Side-chain swaps in a nanobody against a periplasmic mercury transport protein

Target, the mercuric transport protein periplasmic component from Betaproteobacteria: MRNILMIAATNLWVSVALAGAPQTVTLDVKNMYCDLCPVTVRKSLEHVPGVAEAKVDFAQKTATVKFDPDRATAAVLVKATTDAGFPSAVHK

Starting nanobody: QVQLVESGGGLVQAGGSLRLSCTASGRTESILLIAWFRQAPGKERDRVSAIFWDDGDTWYHDSVKGRFTISRDNAKNTVYLQMNSLKPEDTAVYYCAALKRGGTPREPHYAYWGQGTQVTVSS

Predicted complex (target, then binder):
């Protein structure tokens, strides 16, 4: 009859990795001596997988980066600017 | 390993327009960006615009914003500088230059330069 059955509610646990909340870090960036330099720094950070936004303040020589901590780390961000010719460190 | 050839300079009246071209050849995959510089007599060479090779993002010096437009034709490996509303102060030799990946965009780091093209804006 009816009800053959239906559905067993399946106990399918969807193994969704919990994405971490976005994090923001500020880097102190060296070698930003020219007016095109901030754009180059921003692009080096934007190319890192997991970066959602990078904003560069040329006057303060800082870059503020919003990123997914499951995909990127501050160390990777520091390496990205450094490889582009702009050594950096996490602002304290 | 990259050659740059400029063209399109000339004489134009104030308020007029010119379009400069910069054609790149050789190992263009090594290019991070192409910039236009200009040097007026007795002045240092200054960067006026740049375009990033991979994504076409652009940069303009404040003195040319709204008047100059940089663009790229990927099929021809050619960068254009459209110069509108020209002023006598824009008179200079214009150079295109290529920055390789890994360099900062300061003038001594540009590895490849064209020979330059004269732009003269008369009153």

The site spans helix and loop residues around target Leu36. At the start, binder Leu33 (CDR1), Arg47 (framework), Phe52 and Trp59 (CDR2), and Pro105 (CDR3) surround that leucine. Salt bridges join binder Arg47 to target Asp35, and CDR2 aspartates to target Arg42 and Lys43, while CDR3 reaches the target's loops. Numbering is sequential along each chain and follows no antibody scheme.

All structures here are computed, and every verdict on binding comes from a predicted interface score rather than a measurement. Each candidate makes its swaps in the running best, initially the starting nanobody.

1. What do Phe52Leu and Trp59Asn do together? Result: The candidate scores far below the running best. Binder Phe52 lies against target Leu36, Val39 and Lys43, and binder Trp59 against target Asp35 and Leu36. The candidate cannot be placed reliably, so its contacts are unknown, but removing both rings probably uncovers a hydrophobic patch.

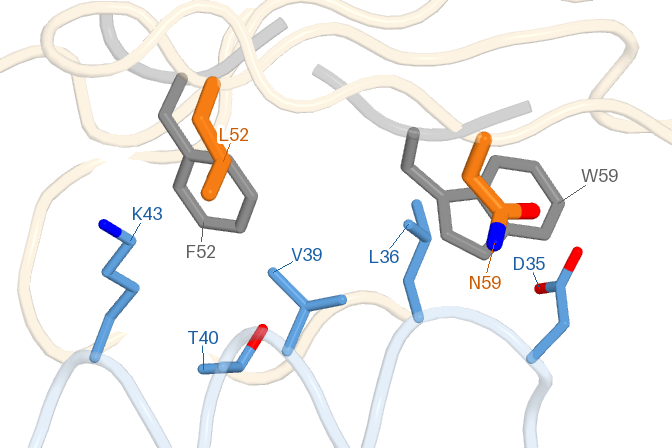
Phe52Leu and Trp59Asn, with old side chains gray and new ones orange, beside target Asp35, Leu36, Val39 and Lys43 in blue. These views use one predicted model apiece and draw its polar contacts as dashes; a bond that most other predictions lack is treated as absent in the text.

2. How does Phe52Leu fare with Trp59Val? Result: This pair is predicted to weaken binding greatly, and its position is uncertain. Valine keeps position 59 nonpolar, which suggests that small hydrophobic side chains cannot jointly replace the broad rings over target Leu36.

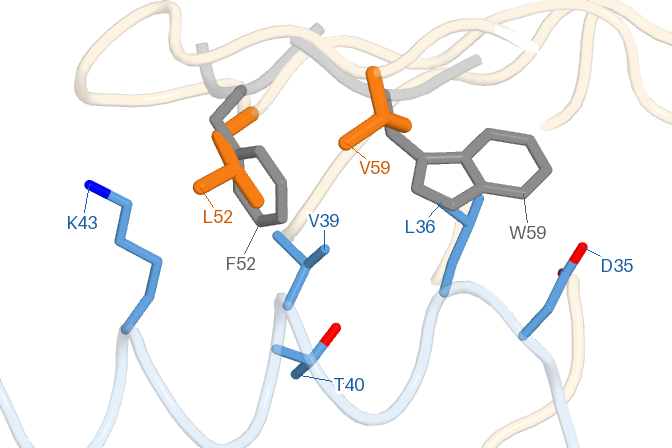
Phe52Leu and Trp59Val beside target Asp35, Leu36, Val39 and Lys43.

3. What follows from Pro105Gln and Tyr110Trp in CDR3? Result: The candidate is far inferior by the score. Binder Pro105 nestles among target Cys34, Leu36, Cys37 and Thr40, whereas binder Tyr110 only grazes that leucine. No dependable complex emerges. A flexible, polar glutamine may fit poorly where the compact ring sits.

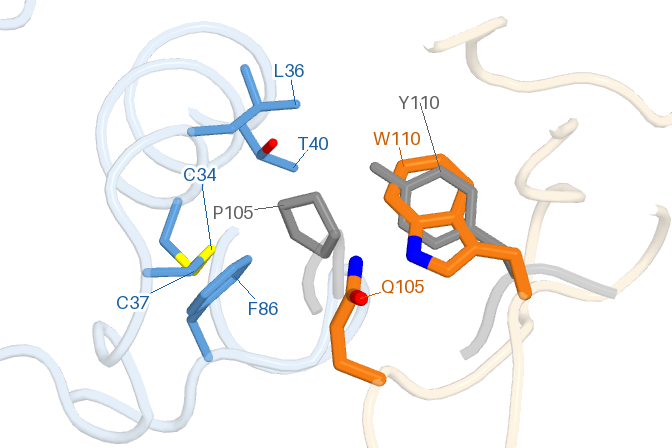
Pro105Gln and Tyr110Trp, overlaid on the earlier pose, near target Cys34, Leu36, Cys37 and Thr40.

4. How do Leu33Tyr and Arg106Lys compare with the running best? Result: They score far below it, with no trustworthy placement. Before the swaps, binder Leu33 meets target Leu36, and binder Arg106 rests on target Tyr33 and Cys34. The leucine's shape may matter, though either swap could be responsible.

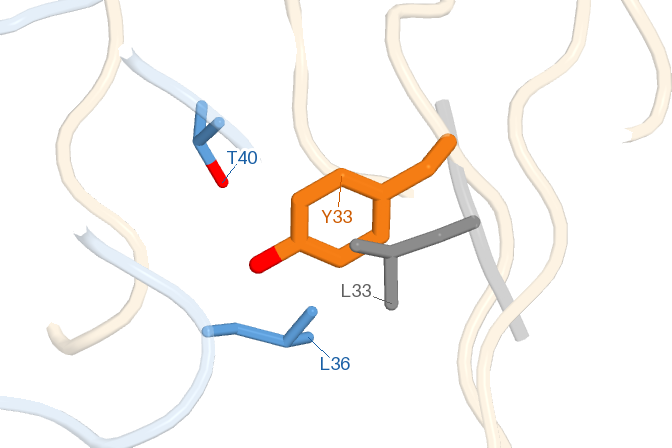
Binder Leu33Tyr beside target Leu36 and Thr40.

5. What about Leu32Asn with Tyr110Trp? Result: Binding is predicted to weaken. Binder Leu32 and Tyr110 only brush target Thr40 and Leu36, respectively, and the new arrangement is unresolved, so the contacts do not explain the loss.

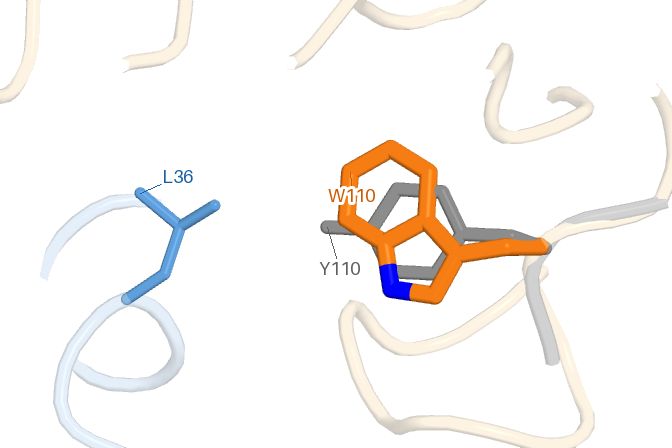
Tyr110Trp beside target Leu36.

6. What happens with Leu33Gln and Phe52Tyr? Result: The score falls far below that of the running best, and the model settles on no clear orientation. Both original residues touch target Leu36. Adding an amide and a hydroxyl there plausibly disrupts a nonpolar surface.

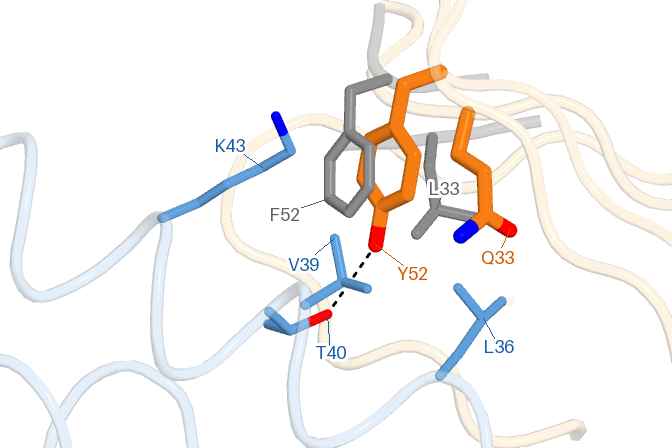
Leu33Gln and Phe52Tyr near target Leu36, Val39, Thr40 and Lys43.

7. Where do Thr104Val and Arg106Ser leave the design? Result: It scores about level with the running best, and the swaps are not kept. Binder Val104 sits against target Gly85 and Phe86 as threonine does. Binder Ser106 loses arginine's contact with target Tyr33 and just skims Cys34. Neither the threonine hydroxyl nor the arginine seems essential, although opposing effects could cancel.

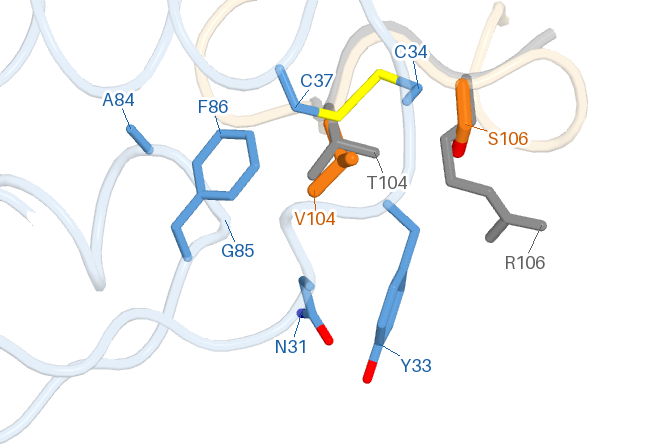
Thr104Val and Arg106Ser near target Tyr33, Cys34, Gly85 and Phe86.

8. What is the effect of Asp55Glu and Asp57Leu? Result: They are predicted to weaken binding sharply. Binder Asp55 forms a salt bridge with target Lys43, and binder Asp57 with target Arg42 and Lys43. The new contacts are uncertain, but leucine cannot pair with those positive charges, a likely cost.

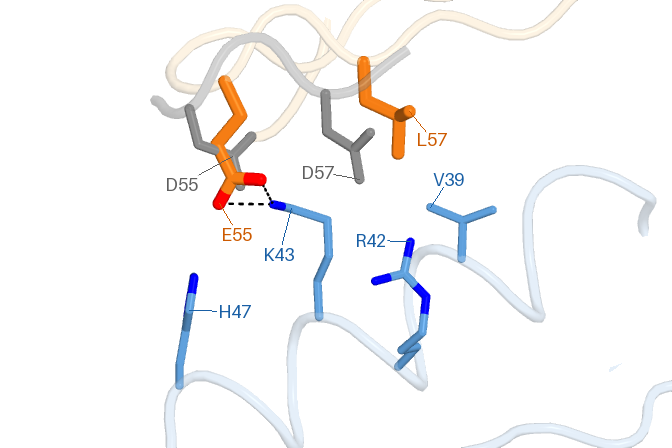
Asp55Glu and Asp57Leu near target Val39, Arg42, Lys43 and His47.

9. How does Leu33Ile fare alongside Gly103Pro? Result: By the score, the candidate is far inferior, and it lacks a credible docked position. Binder Leu33 contacts target Leu36, while binder Gly103 hardly reaches target Ala84. Isoleucine's different branching or proline's constrained backbone may spoil the fit.

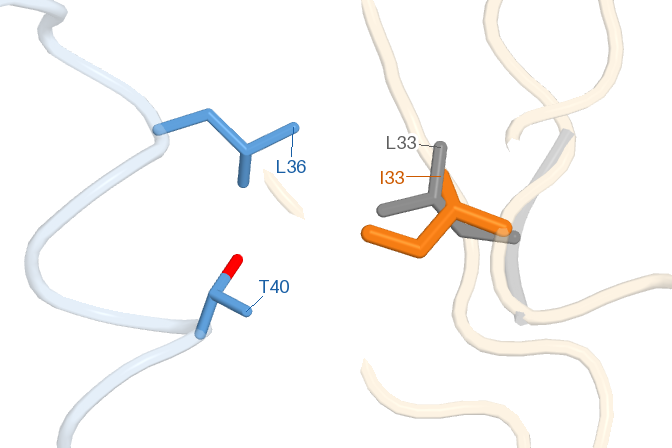
Leu33Ile, overlaid on the earlier pose, beside target Leu36 and Thr40.

10. What comes of combining Phe52Tyr and Asp57Ser? Result: The combination scores far below the running best and cannot be positioned with confidence. Serine gives up the charge that pairs with target Arg42 and Lys43, and tyrosine adds a hydroxyl to the ring covering target Leu36 and Val39. Either could hurt.

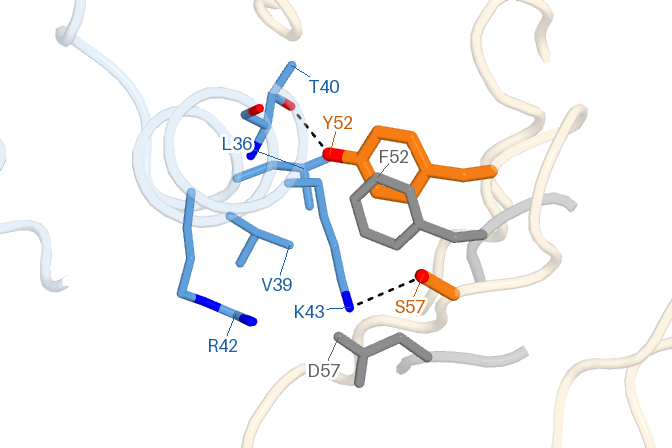
Phe52Tyr and Asp57Ser near target Leu36, Val39, Arg42 and Lys43.

11. What do Gly102Phe and Pro105Thr change? Result: Predicted binding becomes much weaker, with no reliable geometry. Binder Gly102 lightly touches target Asp83, Ala84 and Gly85, where a large ring may not fit. Losing binder Pro105 may also loosen the loop against target Cys34 and Cys37.

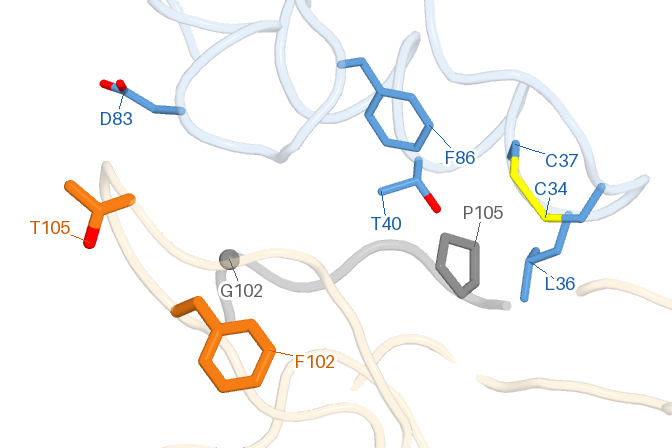
Gly102Phe and Pro105Thr, overlaid on the earlier pose, near target Cys34, Cys37, Asp83 and Phe86.

12. How do Lys100Arg and Arg106Gln fare? Result: The candidate scores above the running best and replaces it. Binder Gln106 keeps arginine's contacts with target Tyr33 and Cys34, so that packing apparently needs no positive charge. Binder position 100 has no lasting target contact before or after, and neither swap can be credited alone.

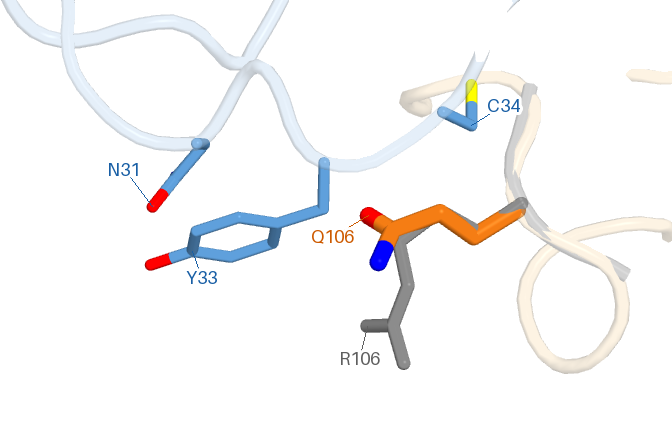
Arg106Gln beside target Asn31, Tyr33 and Cys34.

13. What does Asp57Glu do by itself? Result: It is predicted to strengthen binding and is carried forward. Binder Glu57 retains the salt bridges to target Arg42 and Lys43, though it no longer lies against the lysine as aspartate does. The longer side chain may let the carboxylate meet these charges with less strain.

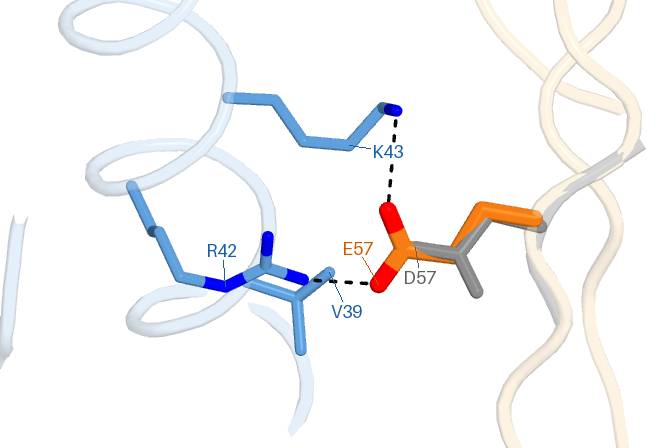
Asp57Glu beside target Val39, Arg42 and Lys43.

14. What happens with Glu29Ser and Arg101Pro? Result: The candidate is superior by the score and becomes the running best. Neither binder position touches the target consistently, before or after, so contacts offer no explanation. Proline might steady CDR3, but that is conjecture.

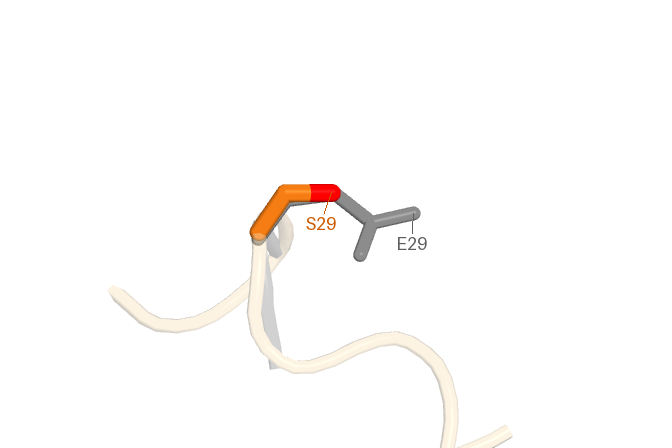
Glu29Ser, with no target residue near enough to draw.

15. What follows from Asp54Ser and Tyr110Ile? Result: The pair scores far below the running best and is dropped. Binder Asp54 only skirts target Lys43 and His47, as binder Tyr110 does target Leu36, and the candidate's placement is unclear. Such light contacts hardly account for the loss; nearby charge or support for the loops may matter.

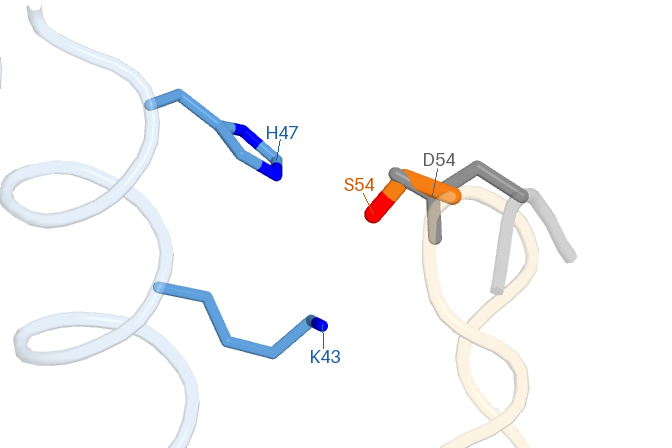
Asp54Ser, overlaid on the earlier pose, near target Lys43 and His47.

16. What about Gly103Thr with His109Asn? Result: These swaps score above the running best, and both are kept. Binder Thr103 grazes target Ala84 just as glycine does, and binder position 109 makes no persistent target contact in either form. The contacts leave the gain unexplained, but position 103 evidently need not be glycine.

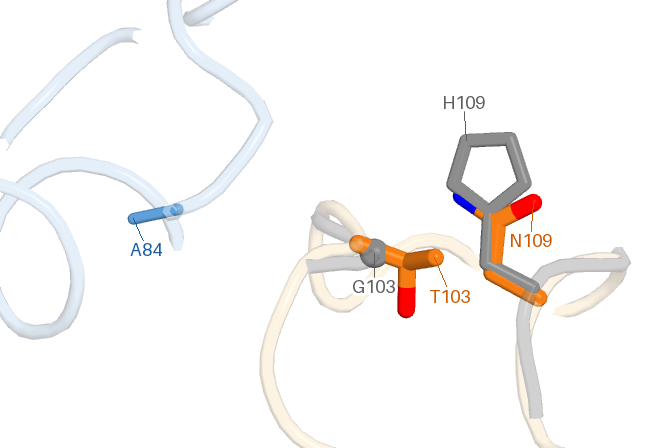
Gly103Thr and His109Asn, shown with target Ala84.

The overall best carries Glu29Ser, Asp57Glu, Lys100Arg, Arg101Pro, Gly103Thr, Arg106Gln and His109Asn. It scores far above the starting nanobody, and its interface is predicted with confidence.

Final sequence: QVQLVESGGGLVQAGGSLRLSCTASGRTSSILLIAWFRQAPGKERDRVSAIFWDDGETWYHDSVKGRFTISRDNAKNTVYLQMNSLKPEDTAVYYCAALRPGTTPQEPNYAYWGQGTQVTVSS

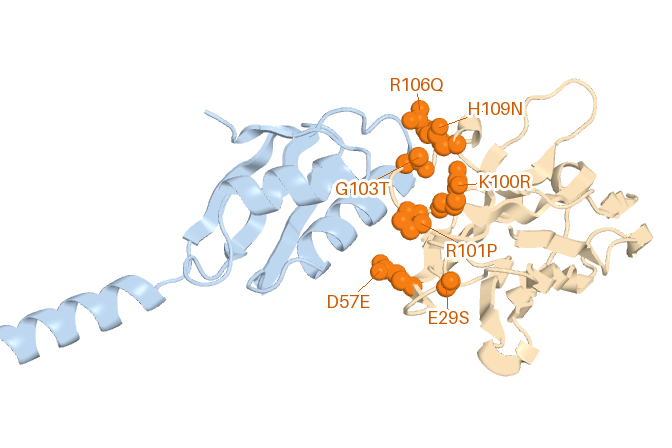
The whole final complex, with the target pale blue, the binder pale orange and side chains that differ from the start as orange spheres.

The predictions favor a binder that covers target Leu36 with aromatic Phe52 and Trp59 and compact Pro105. In the final model, binder Trp59 also hydrogen-bonds to the backbone of target Asp35, and binder Pro105 meets target Cys34 and Cys37. Complementary charges border this core: binder Arg47 faces target Asp35, binder Asp55 faces target Lys43, and binder Glu57 bridges target Arg42 and Lys43. Glutamate at 57 is the only gain traced to a single swap.

At the edge, binder Thr104 covers target Gly85 and Phe86, and neutral binder Gln106 covers target Tyr33 and Cys34; these positions appear to allow some variety. The predictions argue against shrinking the aromatic pair, adding polar groups around target Leu36, replacing binder Pro105 or removing the CDR2 acids. Candidates that alter binder Leu33 or Tyr110 also score lower, although neither residue is a main contact in the final model. All these cautions rest on paired swaps, so the cost of each individual change remains an inference.